Student: The site on this target, phenylalanyl-tRNA synthetase subunit beta from Microbacteriaceae, sets nonpolar strand residues beside an arginine and an acidic tail. How can a nanobody cover the greasy part without stranding those charges away from water?

The target sequence is: MGTNRRYADRIDARMSERILQRTAETGRLDTLTDSELQLDKLPLTRAPVARPVRAWVRFGGIPVRVDAEACSWTSRAVAIRFRIDGHEHRCWVWAGAVEGPDDGL

The starting nanobody is: QVQLQESGGGLVQPGGSLRLSCAASGFPVSRYGMSWVRQAPGEGREWVSSIDSKDGTTWYADSVKGRFTIARDNVKNTLYLLMDSLKSDDTAVYYCAKSNSGGPPWLPSYWGQGTQVTVSS

Predicted starting complex, target first:
């Protein structure tokens, strides 16, 4: 009686999605504050075409990783949007929380 | 110490060409995504072009696609922006940027000082 690696991988993916949905339902999405962003002092860069990214976000302090889109950024922070269970979320995260959609760029 | 020094800007007529250079020190340009970003007077910064570290894939803003070419010389540790068919809308300070480690090539960790490009008749 053992779980092979393929079966365990499918169970892990389903659990991760379920945790993500529940976390989003019970916690407020964190975003960087005005004092952290300092948009009055840091240049904002925009691109008209949203850039796909993977990003760490926090719902009620709980970190989760999401597939998101970035349209604006500073040297310090990125404005992203993403969907969980059909609901759109938007927040600012630190630049270090953002990675390319696959291989690290 | 990371340093980026842009050069090659100047005054040019519409339809003209320029080559911008960005001499890098303190890191190899081959290992990081590199970008050009510009800022017109009184406006925010606009992303122009990026080149990734892995396979040299390039990206361009729609406003410059077909007219601008990003390139890098790993021996000279220098990034270039070749600008053709320049328009008055291209007037801006052009900044070179180095990406974050492990992050997207367009997301900067460090900026150069900028070089002025002015397109006028």
């Amino acid at each position: 009686m053992g779980t092979n690696r393929r079966y365990a991988d499918r169970i892990d993916a389903r659990m991760s999605e379920r945790i993500l949905q529940r976390t989003a339902e019970t916690g407020r999405l964190d975003t960087l504050t005005d004092s952290e962003l300092q948009l009055d002092k840091l240049p904002l860069t925009r691109a008209p075409v949203a850039r796909p990214v993977r990003a760490w976000v926090r719902f009620g302090g709980i970190p989760v990783r999401v597939d998101a889109e970035a349209c604006s950024w500073t040297s310090r922070a990125v404005a992203i949007r993403f969907r969980i269970d059909g609901h759109e979320h938007r927040c600012w995260v630190w630049a270090g929380a953002v990675e390319g959609p696959d291989d690290g760029l | 110490q990371v340093q980026l020094q842009e050069s090659g800007g100047g005054l040019v007529q519409p339809g003209g060409s320029l080559r911008l250079s960005c001499a890098a020190s303190g890191f190899p340009v081959s290992r990081y995504g590199m970008s050009w970003v510009r800022q017109a007077p009184g406006e925010g910064r606009e992303w122009v072009s990026s080149i990734d570290s892995k396979d040299g894939t390039t990206w361009y803003a729609d406003s410059v696609k077909g007219r601008f070419t990003i390139a890098r010389d790993n021996v000279k540790n220098t990034l270039y922006l070749l600008m053709d068919s320049l328009k008055s809308d291209d007037t801006a300070v052009y900044y070179c940027a180095k990406s974050n480690s492990g992050g997207p090539p367009w997301l900067p960790s460090y900026w150069g000082q900028g070089t002025q490009v002015t397109v006028s008749s």

Tutor: We can compare variants, each against the best design so far, called the reference. All structures and binding effects here are computed, with no experimental measurement behind them. Numbering runs sequentially along each chain.

At the start, binder framework residues R45 and W47 make backbone hydrogen bonds to a target strand around R46. In the binder's CDR3 loop, W106 lies against target R51, V53, A70 and W73, L107 against W73, V78 and A95, and P108 against W73. In CDR2, K54 forms a salt bridge with target D103.

Student: What happens in the first step, with P105D and W106M in CDR3?

Tutor: It ranks worse. Binder P105 has no stable contact, but W106 covers a largely nonpolar patch, which a slender methionine may fill less well. The variant cannot be placed reliably on the target, so that is an inference, and either mutation could be responsible.

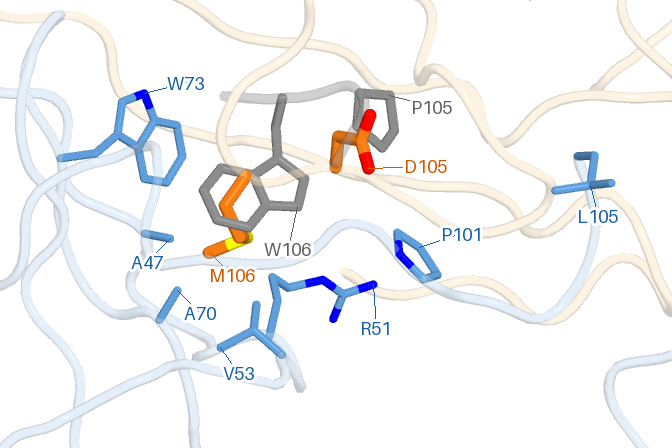
W106M and P105D, with old side chains gray, new ones orange, and target residues including R51, W73 and P101 blue. Throughout, dashed lines are the polar contacts of just the one model drawn; only those that persist from model to model count as bonds in the text.

Student: What about K54N with W106Y?

Tutor: Predicted affinity decreases. Asparagine lacks the charge that pairs with target D103, while tyrosine offers the nonpolar patch a smaller ring with a polar hydroxyl. Both could matter, but the new contacts are uncertain.

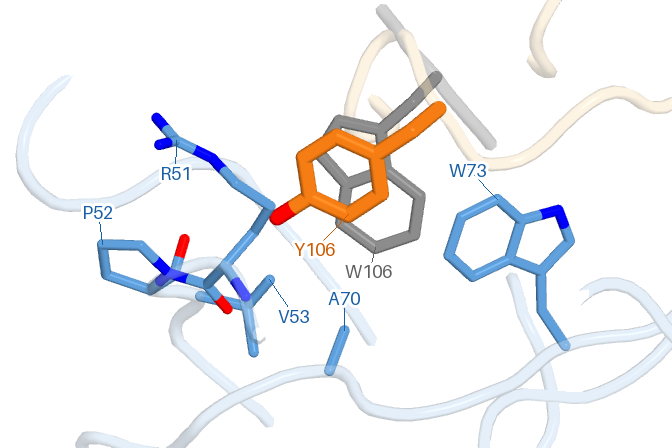
W106Y beside target R51, V53, A70 and W73.

Student: And D52L in CDR2 with G102S in CDR3?

Tutor: Computed binding goes down. Neither original residue holds a lasting contact, and the variant has no dependable placement, so contacts do not explain the result.

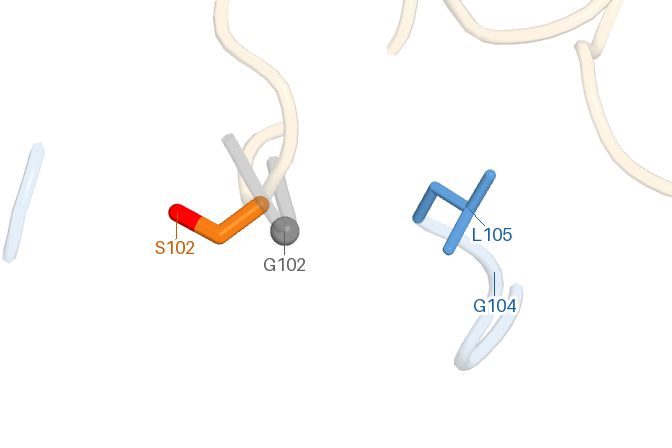
G102S near target G104 and L105.

Student: How does K54R fare with P108F?

Tutor: The pair ranks worse, and its binding geometry is unresolved. Arginine keeps the positive charge that suits target D103, though in a different shape. Phenylalanine replaces a compact proline resting on target W73, and may crowd that spot or loosen the loop.

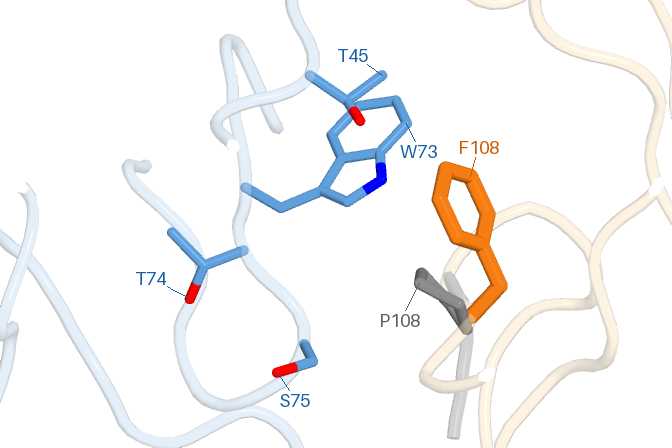
P108F beside target W73, T74 and S75.

Student: Suppose K54R comes with P105F instead?

Tutor: Predicted affinity decreases here too, with no clear docking arrangement. Binder P105 has no regular target partner, but proline restricts the backbone and might help position W106. Its effect cannot be separated from altering the lysine of the salt bridge.

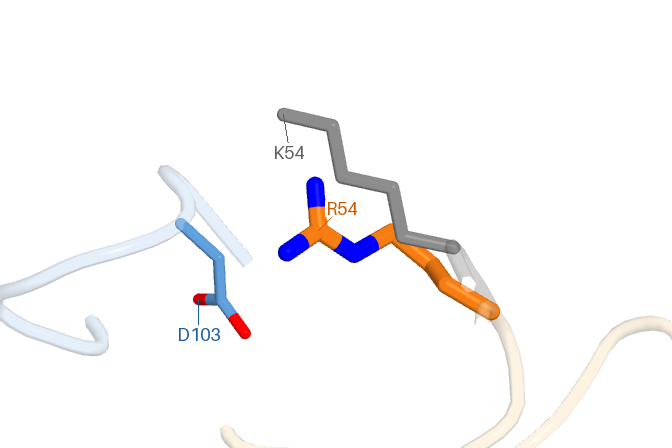
K54R with target D103.

Student: What do K54T and W106L do?

Tutor: They send computed binding down. Threonine is short and neutral, so it cannot form a salt bridge with target D103. Leucine is nonpolar but lacks a broad ring to lay against target R51 and W73. These are plausible costs, though the modelled complex is too uncertain to confirm them.

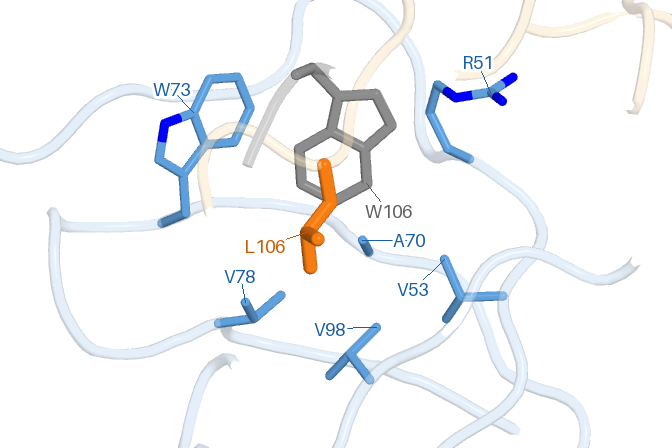
W106L among target R51, V53, A70 and W73.

Student: And D52S with S53G, both in CDR2?

Tutor: This variant ranks better and becomes the reference. Neither position engages the target consistently before or after, so contacts offer no explanation. Removing a negative charge may help beside an acidic tail, but D52L also removes it, in a variant that ranks worse. Small size or backbone freedom might contribute.

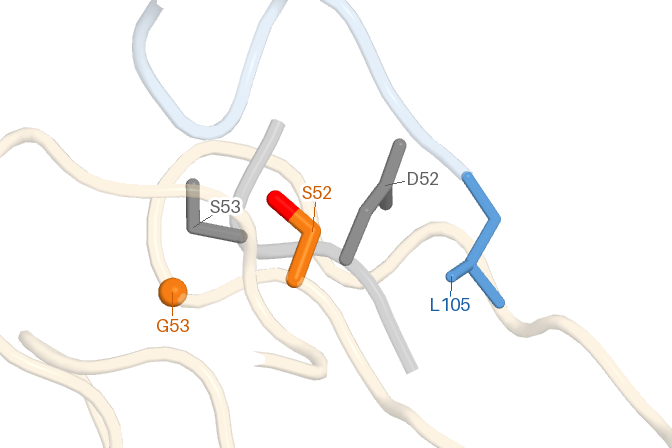
D52S and S53G near target L105.

Student: With those carried forward, what follows from G103L, P104G, P105F and L107G?

Tutor: Predicted affinity decreases sharply. In the reference, binder G103 grazes target G100, P104 rests on target V98 and E99, and L107 covers target W73, V78 and A95. The glycines strip away two contacting side chains, and losing both prolines probably reshapes CDR3. No trustworthy complex emerges.

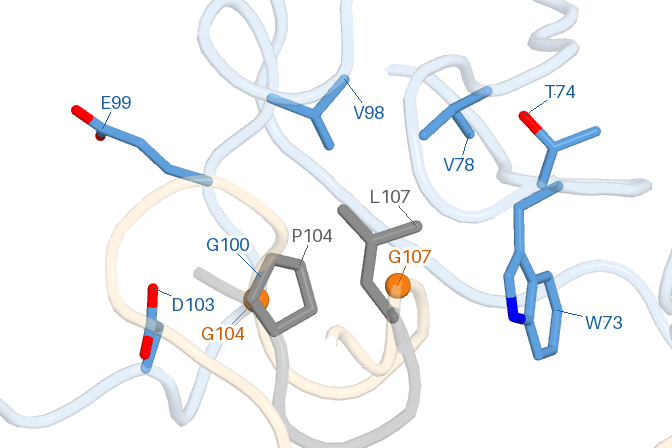
L107G and P104G with target W73, V78, V98 and E99.

Student: How about W59Y in CDR2 and S101G in CDR3?

Tutor: Computed binding goes up, and both mutations enter the reference. Binder W59 has no stable contact beforehand, whereas Y59 just reaches target R51. Position 101 has no regular partner either way. Elsewhere, binder P108 gains contact with target S75, suggesting that CDR3 settles differently, though neither mutation can take sole credit.

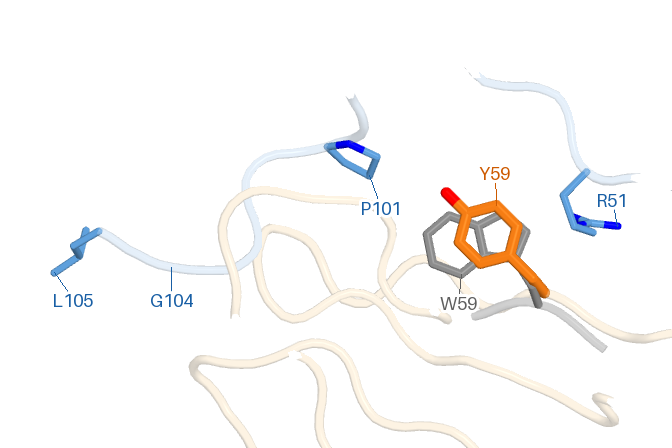
W59Y with target R51, P101, G104 and L105.

Student: What comes of G33H in CDR1 with Y59Q?

Tutor: It ranks far worse. Binder H33 meets target D103 and hydrogen bonds to it, while Q59 hydrogen bonds to target R51. Binder Y32 also gains target L105, and binder R45 a backbone bond to target L44. However, binder P104 loses target E99, and L107 loses target V78 and A95. The new polar bonds, which compete with water, may not repay that lost CDR3 packing.

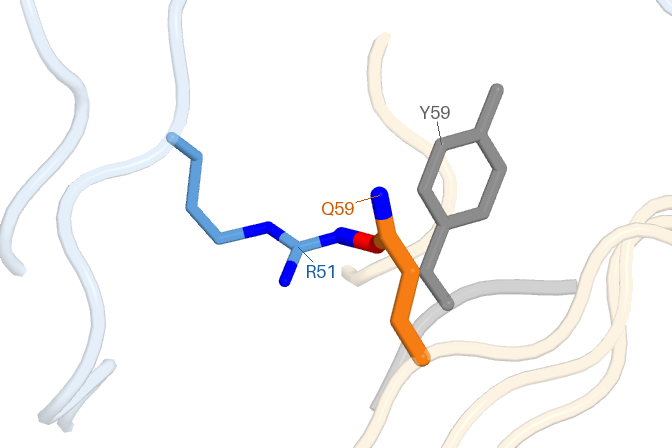
Y59Q beside target R51.

Student: And G102V with P104Y?

Tutor: Computed binding goes down steeply, leaving the variant's position unclear. Binder G102 skims target D103 and G104, and P104 fits along target V98, E99 and G100. Bulkier residues may not fit so close to the tail, and both mutations change which backbone shapes the loop prefers.

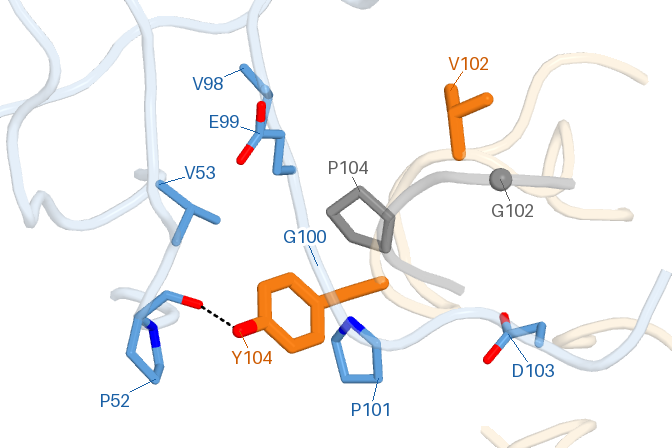
P104Y and G102V with target V98, E99, G100 and D103.

Student: What about P28T, K54R, P105S and P108L together?

Tutor: That combination ranks far worse. Binder P28, in CDR1, has no persistent contact. K54 now only brushes target D102 and D103, and P105 brushes target P101, while P108 sits against target W73, T74 and S75. Replacing three prolines may relax useful loop shapes, but without a reliable complex the cause stays open.

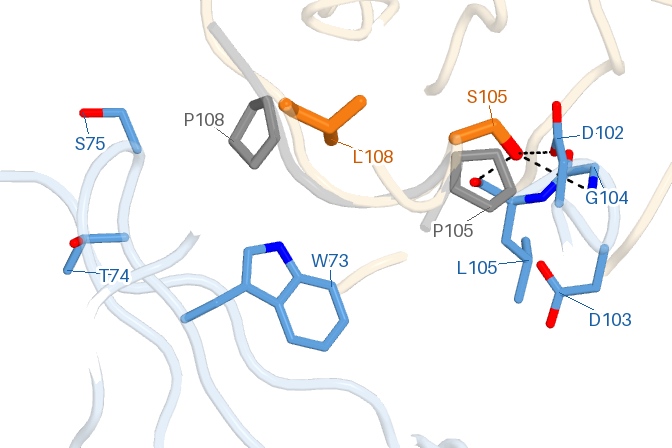
P108L and P105S with target W73, T74, S75 and D103.

Student: How do K54R, S99D, P105F and P108N compare?

Tutor: Predicted affinity decreases greatly, and the new contacts cannot be assigned. Asparagine puts a polar group where proline meets target W73. Binder S99 has no regular partner, but aspartate there adds negative charge that the acidic tail might repel. The mutations at 54 and 105 alter lightly contacting residues and could contribute too.

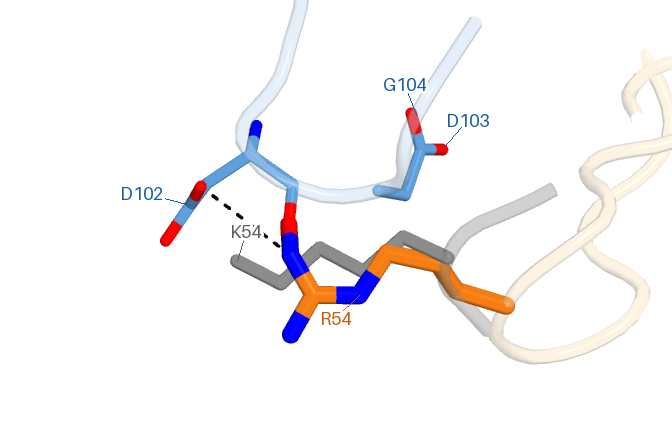
K54R near target D102, D103 and G104.

Student: What if K54R is paired with P104R?

Tutor: The design ranks worse. Binder R54 still only skirts the tail. R104 trades proline's packing for hydrogen bonds to the backbone of target A95 and V98. Binder W106 gains target V98 but loses V53, L107 loses target V78, and P108 loses target S75. Accommodating the long side chain at 104 may disturb the rest of CDR3.

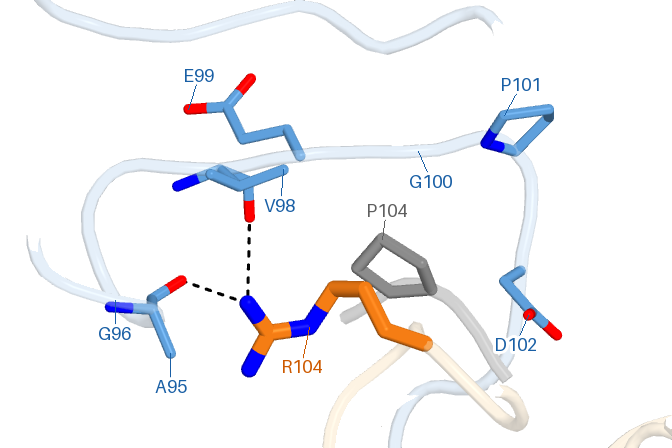
P104R with target A95, V98, E99 and G100.

Student: And K54R with S99T?

Tutor: Computed binding goes down by a large margin. Binder R54 now lies against target D102, T99 lacks a stable contact just as serine does, and P108 loses target S75. Such modest changes hardly explain so large a drop. Threonine's branch might disturb CDR3, but that is conjecture.

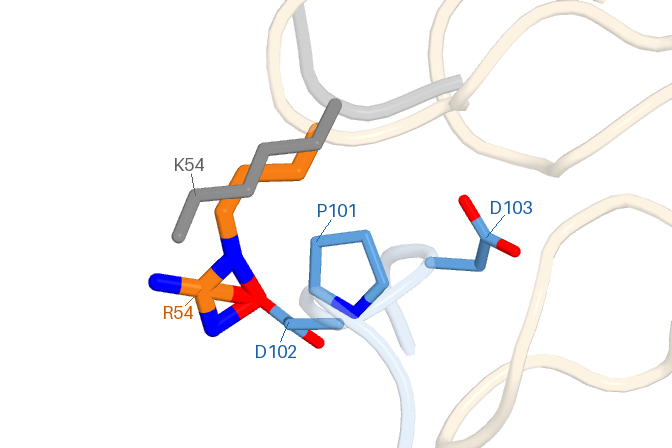
K54R beside target P101, D102 and D103.

Student: What is the result of K54R, S99D, G103L and P108N?

Tutor: It ranks far worse, with no settled binding geometry. Binder G103 passes close to target V98, G100 and D103, where leucine may lack room. The step also removes the proline against target W73, T74 and S75, adds an acid and alters the lysine near the tail, so no single cause stands out.

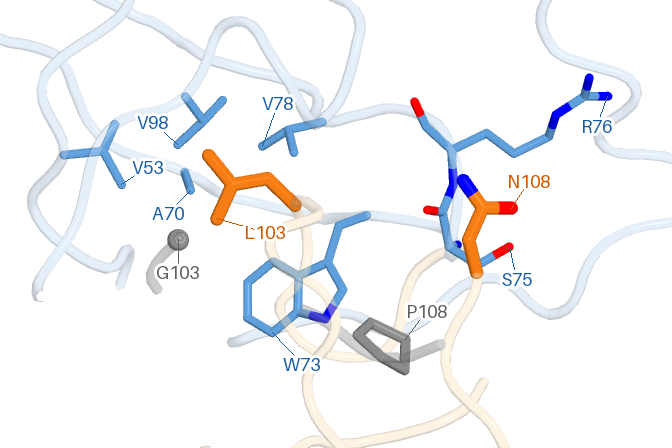
G103L and P108N laid onto the earlier design's pose, with target W73, S75, V78 and V98.

Student: How about R31F, Y59W, W106F and L107I?

Tutor: Predicted affinity increases, making this the reference. In CDR1, F31 keeps the contact arginine makes with target L105, offering that leucine a nonpolar partner. Restored W59 rests on target P101, replacing tyrosine's light touch on target R51.

Binder F106 retains target R51, V53, A70 and W73, along with the backbone hydrogen bond to W73, but gives up V78. I107 keeps target V78 and A95 and exchanges W73 for S75, while binder P108 also loses target W73. The nonpolar surfaces may match better overall, but the four mutations share the result.

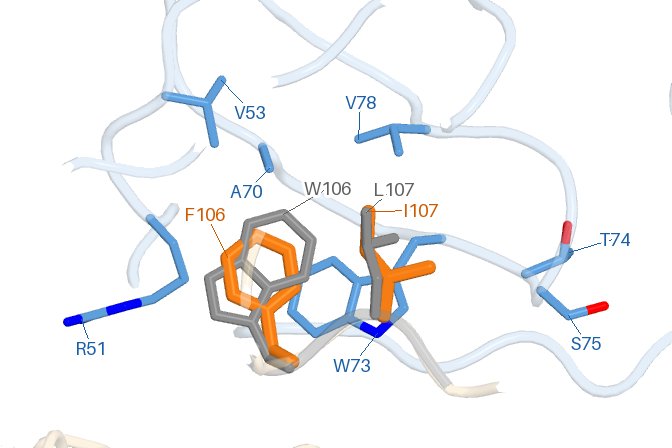
W106F and L107I with target R51, V53, A70, W73, S75 and V78.

Student: Which design is best overall?

Tutor: That one, which ranks far better than the start and has a confidently predicted interface. It carries R31F, D52S, S53G, S101G, W106F and L107I, with position 59 back at tryptophan.

Its sequence is: QVQLQESGGGLVQPGGSLRLSCAASGFPVSFYGMSWVRQAPGEGREWVSSISGKDGTTWYADSVKGRFTIARDNVKNTLYLLMDSLKSDDTAVYYCAKSNGGGPPFIPSYWGQGTQVTVSS

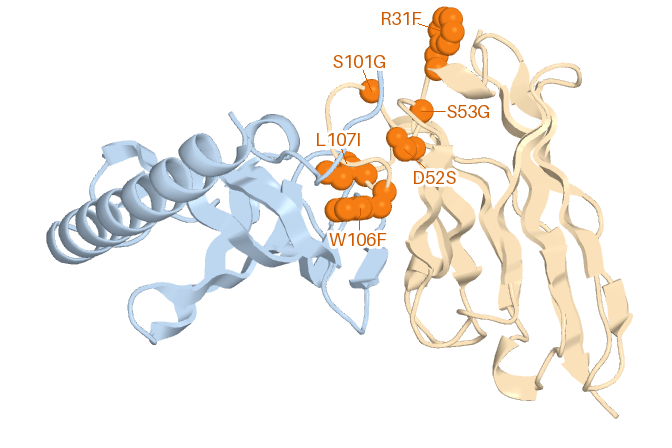
The whole final complex, with the target pale blue, the binder pale orange and side chains differing from the start as orange spheres.

Student: So what does this target want from a binder?

Tutor: The predictions favor backbone pairing alongside a close nonpolar fit. In the binder framework, R45 and W47 hydrogen bond to the backbone of target R46, and W47 also covers target R51 and W73. Binder V37, E46 and D62 meet target T45, P48 and V49, respectively.

In CDR3, they favor phenylalanine or tryptophan at 106 over target R51, V53, A70 and W73, and isoleucine or leucine at 107 against target V78 and A95. The best designs keep prolines at binder 104, 105 and 108 and glycines at 101 through 103. Toward the tail, the top design sets aromatic residues at 31 and 59 against target L105 and P101, and lysine at 54 against target D103, with small neutral residues at binder 52 and 53.

The predictions disfavor variants that enlarge those CDR3 glycines, replace the prolines or binder S99, or gain hydrogen bonds while losing nonpolar packing. Every variant replacing K54 also ranks worse. Since no mutation appears alone, these preferences describe combinations more securely than individual residues.